Interviewer: Our target is a lipoyl-binding domain-containing protein from Bacillaceae. Its site mixes acidic, basic and hydrophobic side chains across strands and loops. How does a nanobody suit such varied chemistry?

The target sequence: MMEYEVFPKRWGNGQIITSPVKGSVVCIRVETGGKVLEQELIVMIREERGNVKQILTGTNGIVDKVSVKVGDKVVRGDVLLFIKEVL

The starting nanobody: QVQLQESGGGLVQAGDSLRLSCTTSGSSLSHLNMGWFRQAPGEEREFGASIFPDGSTDYADSVKGRFTISRDNAKNTVYLQMNSLKAEDTAVYYCAALRRRRRNPNGLRMYWGQGTQVTVSS

The predicted pose of the binder on its target:
Amino acid sequence: MMEYEVFPKRWGNGQIITSPVKGSVVCIRVETGGKVLEQELIVMIREERGNVKQILTGTNGIVDKVSVKVGDKVVRGDVLLFIKEVL
Amino acid sequence: QVQLQESGGGLVQAGDSLRLSCTTSGSSLSHLNMGWFRQAPGEEREFGASIFPDGSTDYADSVKGRFTISRDNAKNTVYLQMNSLKAEDTAVYYCAALRRRRRNPNGLRMYWGQGTQVTVSS
């Protein structure tokens, strides 16, 4: 499986993590209110050719909102989750 | 689908003011989370300001008190009023939007403009 480290972009008081690939969400390893650590696996996405990409967070934080469900089809740039960065 | 076009950048002196505009097409502005980001040479793109559908706003600490984001929904335009400009405000300024996907109500897609250069000389 190939890994993609995605760094959050700040948007207002929160941070968003976006999909680096097009595909279908097959696994979500986080939930609202949960803590995530740098380089932690958050989402797996299956591409059309069947390859599964592991999406890792580039930062620590608390999950504010999960913006996808298992089975969702996503394209590059779709929001996967909001996190609140812990300073 | 959503298209964003920035304008109003240019060369100004420290202490000057400048107003940027971002015209949107392909979606109603009243349903978009809008933001301004900036990227200085050799740096990553950083958040500046945002305005939400309910009219609420957020700012990065580095611009709070000097920059004001606003919108005119009838003109599909978002503005960034930049006052008391400093040399460190020199950057390409990007308009950004988050749009809710129609078939996935929790899904959001991000769009970017092509950017407008702001240069602040001493």

Designer: At the outset, it has no reliably predicted placement on the target. The structures and binding outcomes here are all computational estimates, not measurements. Each mutant is compared with the baseline, the best design so far, and numbering runs sequentially along each chain rather than by an antibody scheme.

Interviewer: After N106R/G107I, in CDR3, how well does it bind?

Designer: Probably better than before, so this becomes the baseline. A defined pose appears, with binder Arg106 forming a salt bridge to target Asp72 while lying against the like-charged Lys69. Binder Ile107 rests on target Val68, Asp72 and Asp78. This mutant cannot separate the two contributions.

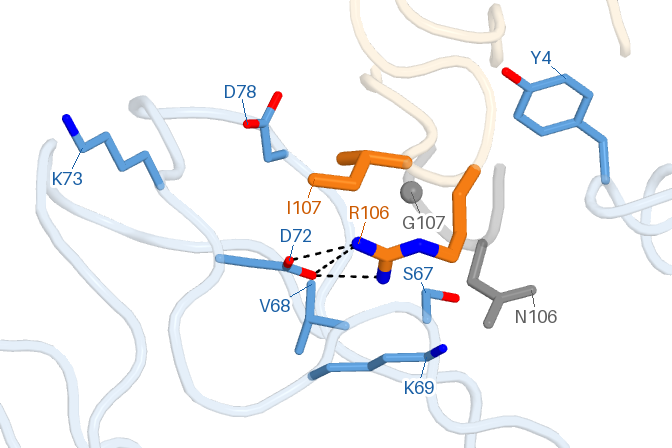
N106R/G107I near target Val68, Lys69, Asp72 and Asp78, with old side chains gray, new ones orange and target residues blue. Here and below, any dashes link polar atoms that lie close in one sampled model; only those that persist from model to model count as bonds in the text.

Interviewer: Which binds more tightly, R106I or the baseline?

Designer: The baseline, by a wide predicted margin. Isoleucine cannot pair with target Asp72, and the pose becomes uncertain, suggesting that the salt bridge helps anchor the loop.

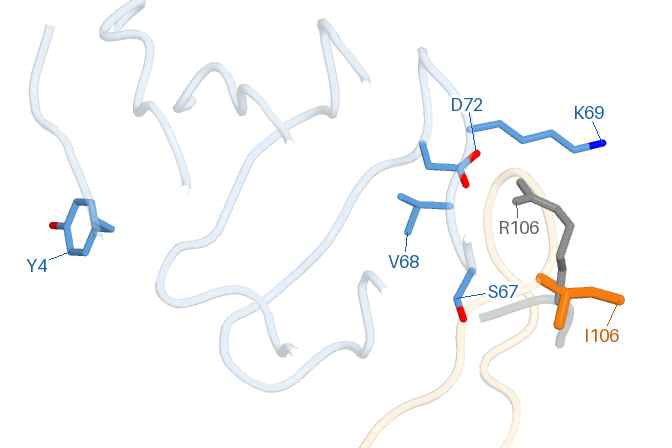
R106I beside target Lys69 and Asp72.

Interviewer: Does L98Y, in CDR3, make a weaker binder?

Designer: Yes, a far weaker one in the prediction. Binder Leu98 nestles against target Trp11, whereas tyrosine gives no dependable pose. Its larger, polar-tipped ring may not fit there.

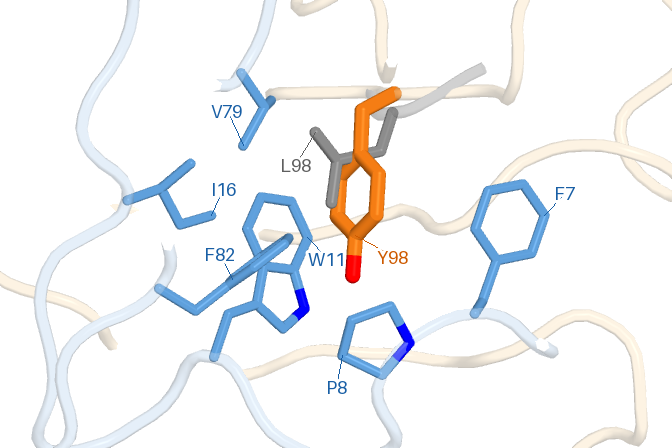
L98Y laid onto the earlier design's pose, near target Phe7, Trp11 and Ile16.

Interviewer: Does P105G give the target a stronger partner?

Designer: No, a weaker one is expected. Binder Pro105 has no consistent target contact, yet glycine leaves the placement unresolved. Contacts don't explain this, though glycine may make CDR3 too flexible.

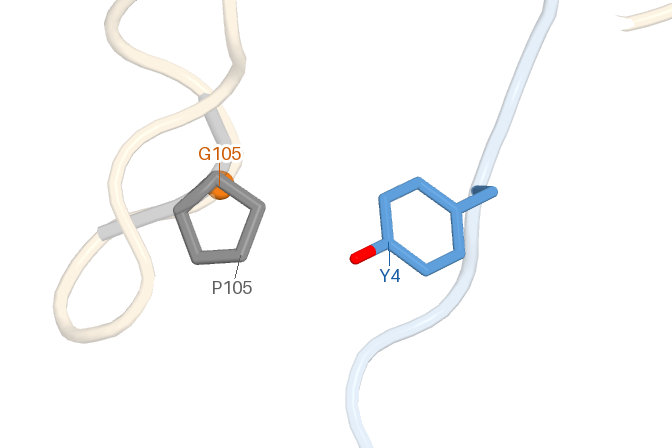
P105G with target Tyr4.

Interviewer: How does R101P stack up against the baseline?

Designer: Behind it in predicted binding. Arg101, in CDR3, forms a salt bridge with target Asp78. Proline removes the charge and constrains the backbone, and either could explain why no clear pose remains.

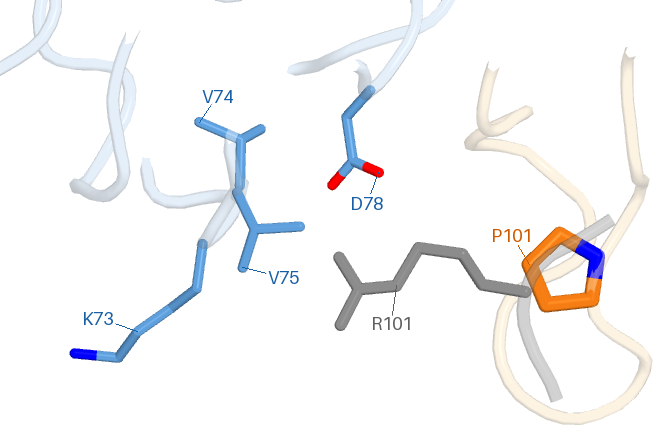
R101P near target Val75 and Asp78.

Interviewer: Does N33G/R106F weaken or strengthen binding?

Designer: It weakens modelled binding and leaves the pose in doubt. Asn33, in CDR1, touches target Trp11, and glycine removes that side chain. Phenylalanine cannot replace binder Arg106's salt bridge to target Asp72. Either loss could be responsible.

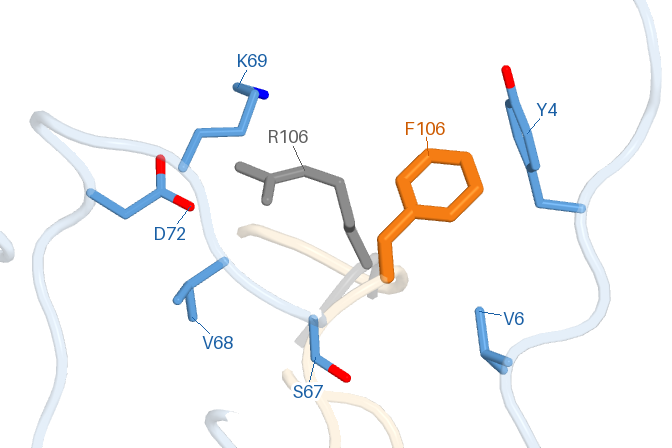
R106F near target Lys69 and Asp72.

Interviewer: How well does it bind after A96V/R100G, both in CDR3?

Designer: Probably less well. In the baseline, Ala96 meets target Trp11, and Arg100 sits near the like-charged target Lys65. The mutant has no trustworthy pose. Valine may crowd the tryptophan, or glycine may loosen the loop despite relieving repulsion.

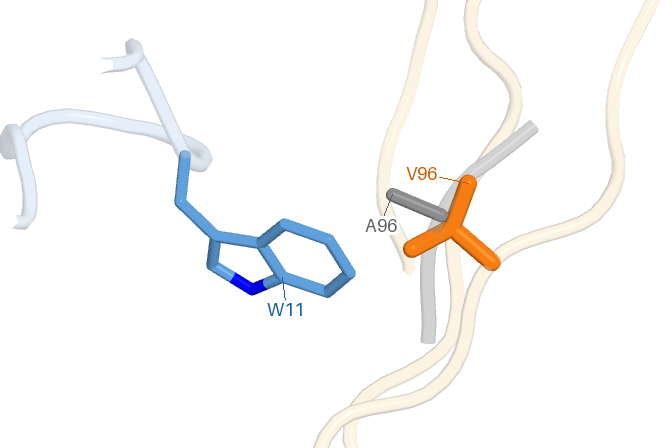
A96V beside target Trp11.

Interviewer: Compare R106K with the baseline. Which holds more tightly?

Designer: The baseline is predicted to. Lysine keeps the charge, but the pose is no longer secure. Arginine's longer reach and broad guanidinium group may be better suited to engaging target Asp72.

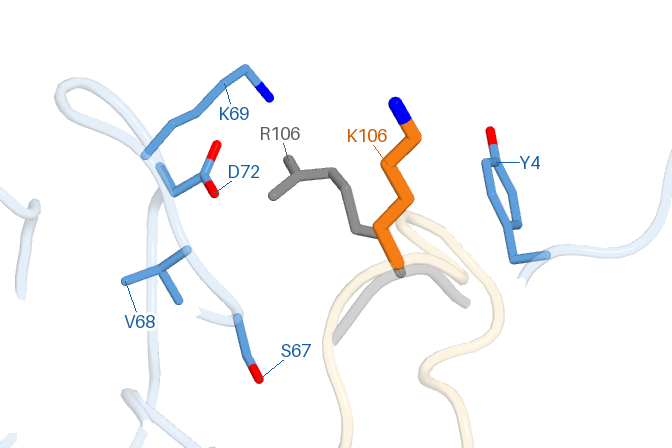
R106K beside target Lys69 and Asp72.

Interviewer: Is R109H, in CDR3, a weaker binder?

Designer: It is predicted to be stronger, in fact, and is carried forward. Binder Arg109 only grazes the target loop from Val75 to Asp78. Histidine settles against that loop's Gly77 and hydrogen-bonds to Asp78, so the compact ring seems a closer fit.

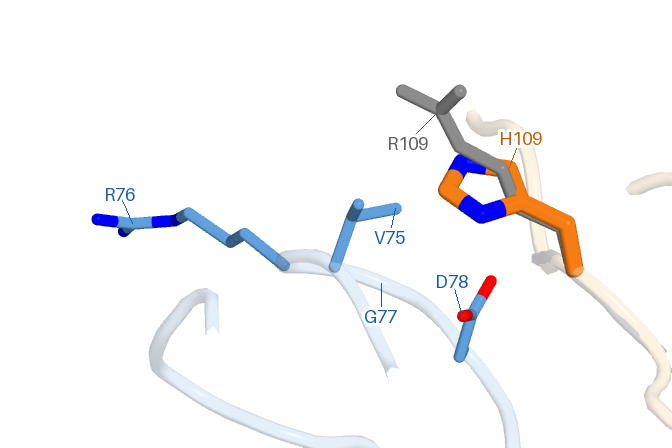
R109H alongside target Val75, Arg76, Gly77 and Asp78.

Interviewer: Does M110L, next door, offer the target a stronger partner?

Designer: Yes, as computed, and it joins the baseline. Like methionine, binder Leu110 contacts target Trp11, Ile16 and Thr18 and shares a backbone hydrogen bond with target Gly77. The unchanged contacts don't explain the gain, although leucine has less flexibility to lose on binding.

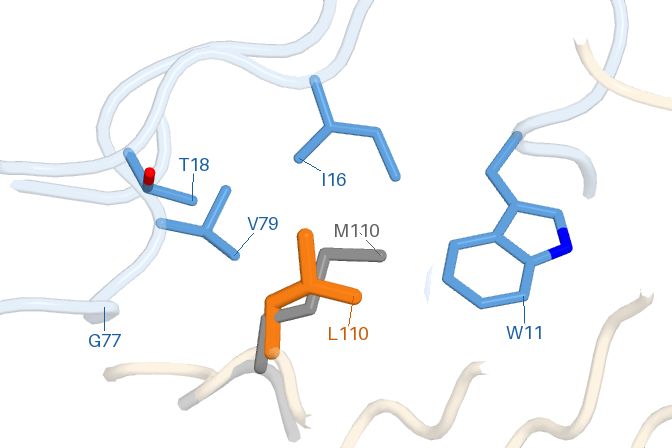
M110L among target Trp11, Ile16, Thr18 and Gly77.

Interviewer: Where does R106T stand against this baseline?

Designer: Far behind in the prediction. Threonine merely brushes target Ser67, giving up arginine's contact with Lys69 and salt bridge to Asp72. A short, neutral side chain apparently cannot stand in.

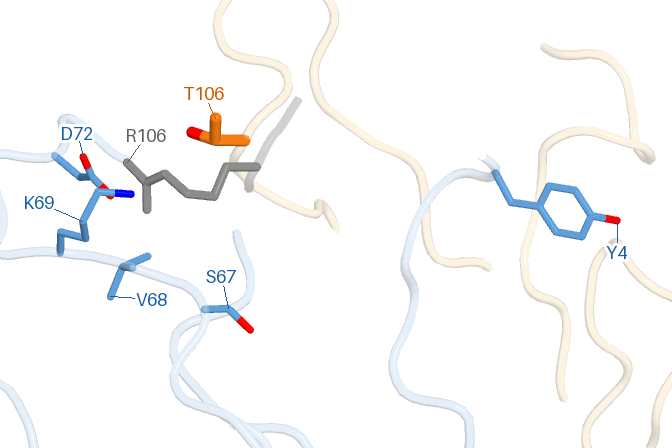
R106T near target Ser67, Lys69 and Asp72.

Interviewer: With R109H/M110L in place, does R106K weaken or strengthen binding?

Designer: It again weakens predicted binding. Lysine stays near target Lys69 without bridging to Asp72, plausibly keeping the repulsion without the compensation. Binder Leu108 also loses contact with target Phe7.

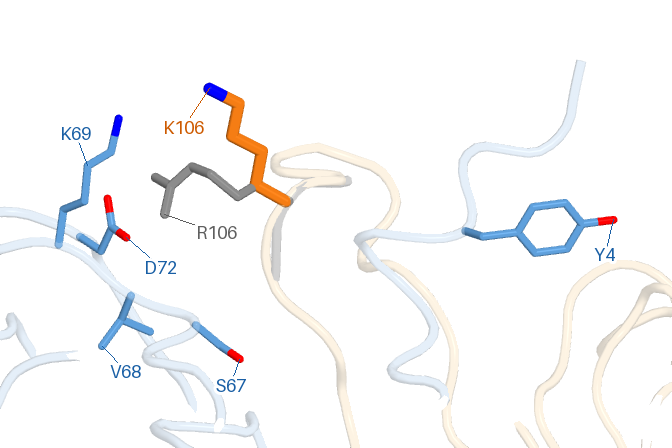
R106K with target Ser67, Lys69 and Asp72.

Interviewer: After D58Y/P105S, how well does it bind?

Designer: Probably better, and both substitutions stay. In CDR2, Asp58 touches target Arg10, whereas Tyr58 lies against target Gly12 and Asn13, perhaps offering that loop a flat surface. Binder position 105 still makes no lasting contact.

The pose shifts too. Binder Phe52 trades target Lys9 for Trp11 and Gly12, and binder Arg101 gains target Val75. Binder Asn33 and Ser50 lose their packing against target Phe7 and Trp11, respectively. Neither substitution can take sole credit.

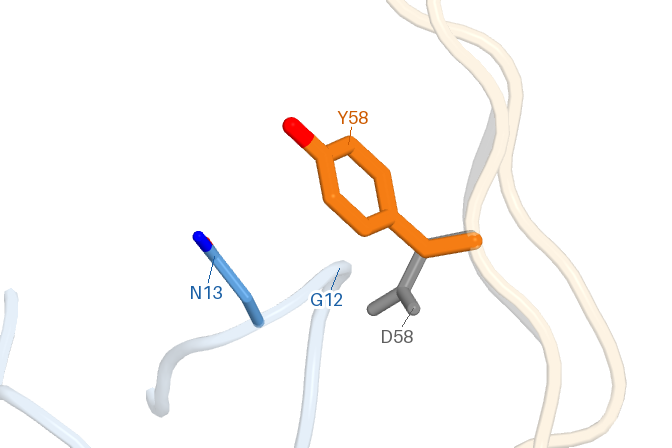
D58Y near target Gly12 and Asn13, with the old binder laid onto the new pose.

Interviewer: Which is the tighter binder, L32A or the baseline?

Designer: L32A is expected to be, and becomes the baseline. Neither side chain at this CDR1 position steadily touches the target, and binder Ile107 loses contact with target Val68. The contacts leave this improvement unexplained.

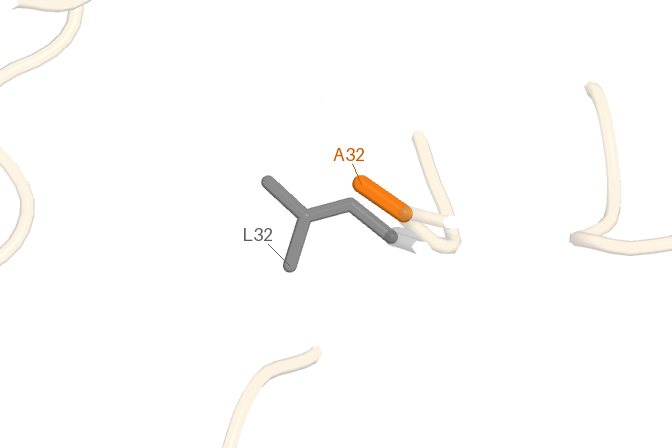
L32A, with no target residue close enough to be drawn.

Interviewer: Does R101Y make binding weaker?

Designer: Yes, much weaker as modelled. Binder Arg101 lies against target Val75 and pairs with Asp78. Tyrosine finds no stable contact, and the nanobody adopts a different pose. Aromatic bulk seems a poor replacement for that charge pairing.

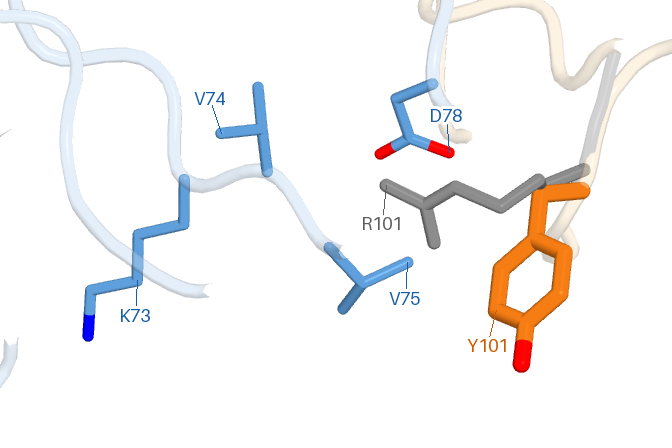
R101Y near target Val75 and Asp78.

Interviewer: Would Y58F/R101W give the target a stronger partner?

Designer: No, a far weaker one is predicted. The pose shifts, and binder Phe58 lacks tyrosine's contacts with target Gly12 and Asn13. Binder Trp101 meets target Gly58 instead of Val75 and Asp78. The lost salt bridge is a plausible cause, but the missing tyrosine hydroxyl could also matter.

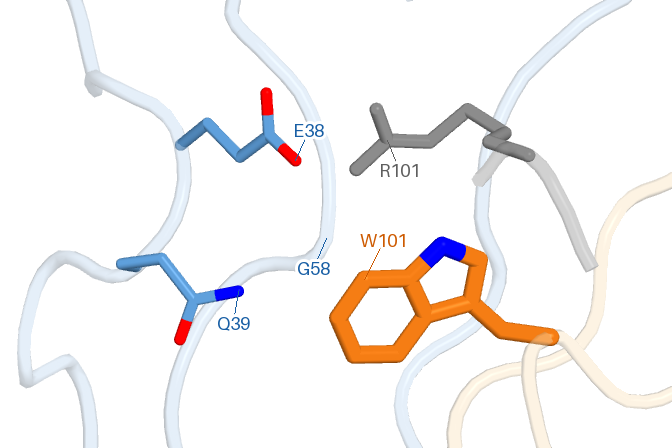
R101W near target Glu38, Gln39 and Gly58, with the old binder laid onto the new pose.

Interviewer: How does Y59V, in CDR2, compare with the baseline?

Designer: It falls behind in computed binding. Binder Tyr59's backbone hydrogen-bonds to target Arg10, while valine makes no persistent contact. Binder Asn33 also loses its hydrogen bond to target Trp11, and binder Phe52 and Leu110 part from target Gly12 and Lys9, respectively. The tyrosine may help position the surrounding backbone.

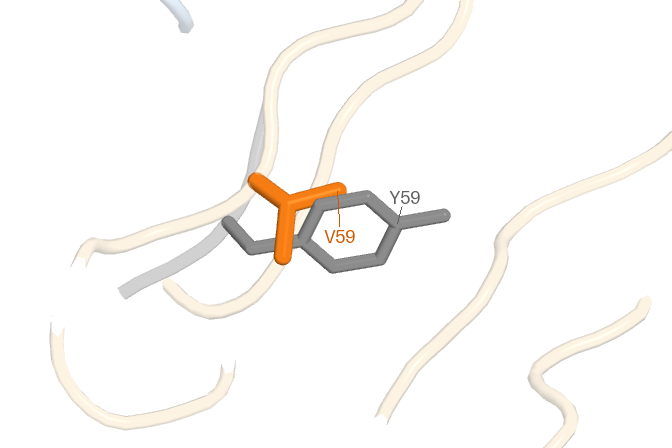
Y59V, with no target residue near enough to appear.

Interviewer: Does A97M, in CDR3, strengthen or weaken binding?

Designer: It weakens it, by prediction. Binder Ala97 skims target Trp11, and methionine loses even that. Binder Asn33's hydrogen bond to target Trp11 and binder Leu98's contact with target Ile16 also disappear, suggesting that the added bulk displaces neighbours.

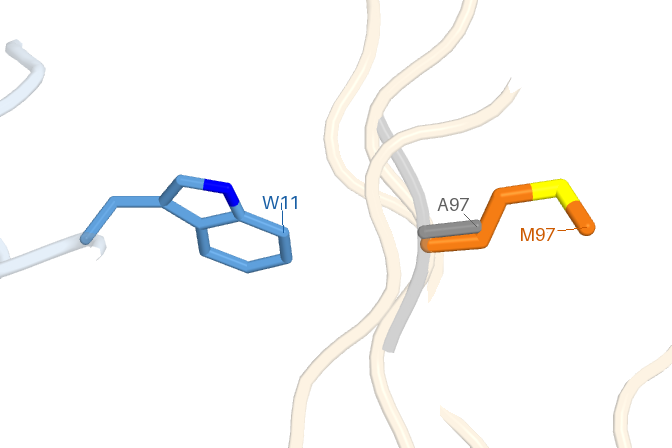
A97M with target Trp11.

Interviewer: After S50I/L108G, how well does it bind?

Designer: Probably far less well. In CDR2, Ser50's hydrogen bond to the backbone of target Gly12 gives way to isoleucine touching target Trp11. In CDR3, Gly108 keeps the backbone hydrogen bond with target Val79 but loses leucine's packing against Val79 and Phe82.

Binder Leu110 gains target Ile16, but binder Asn33 loses its hydrogen bond to target Trp11, and binder Phe52 leaves target Trp11 and Gly12. Either substitution, or both, could be to blame.

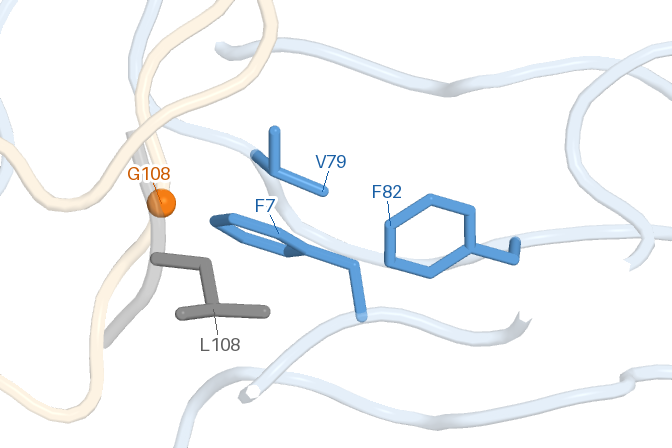
L108G near target Phe7, Val79 and Phe82.

Interviewer: Which design comes out best overall?

Designer: The one carrying L32A/D58Y/P105S/N106R/G107I/R109H/M110L. Its predicted binding is far better than the starting nanobody's, and its interface is modelled with confidence.

Its sequence: QVQLQESGGGLVQAGDSLRLSCTTSGSSLSHANMGWFRQAPGEEREFGASIFPDGSTYYADSVKGRFTISRDNAKNTVYLQMNSLKAEDTAVYYCAALRRRRRNSRILHLYWGQGTQVTVSS

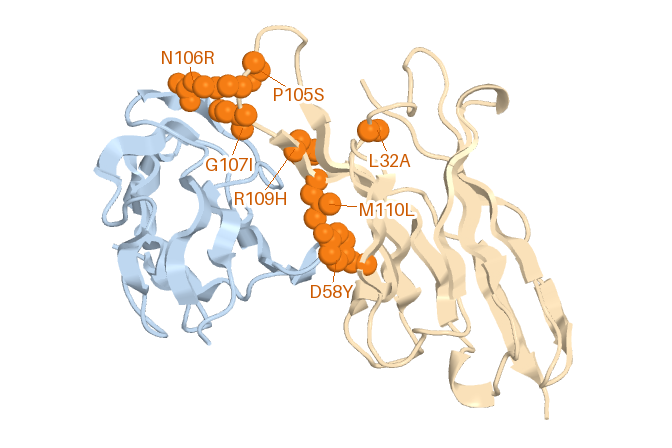
The whole final complex, with the target pale blue, the binder pale orange and side chains that differ from the start as orange spheres.

Interviewer: So what does this target want from a binder?

Designer: The predictions favor a close-fitting pocket around target Trp11, built from binder Asn33, Phe52, Ala96, Leu98 and Leu110, with framework Phe37 and Phe47. Beside it, binder Ser50 and the Tyr59 backbone supply hydrogen bonds, while Tyr58 covers target Gly12 and Asn13.

Along CDR3, they favor leucines at 108 and 110, which combine hydrophobic packing with backbone hydrogen bonds to target Val79 and Gly77. Between them, His109 hydrogen-bonds to target Asp78. Arginines at binder positions 101 and 106 pair with target Asp78 and Asp72, respectively.

The predictions argue against replacing either arginine, even with lysine at 106, and against extra bulk at binder positions 97 and 98, valine at 59 or glycine at 105.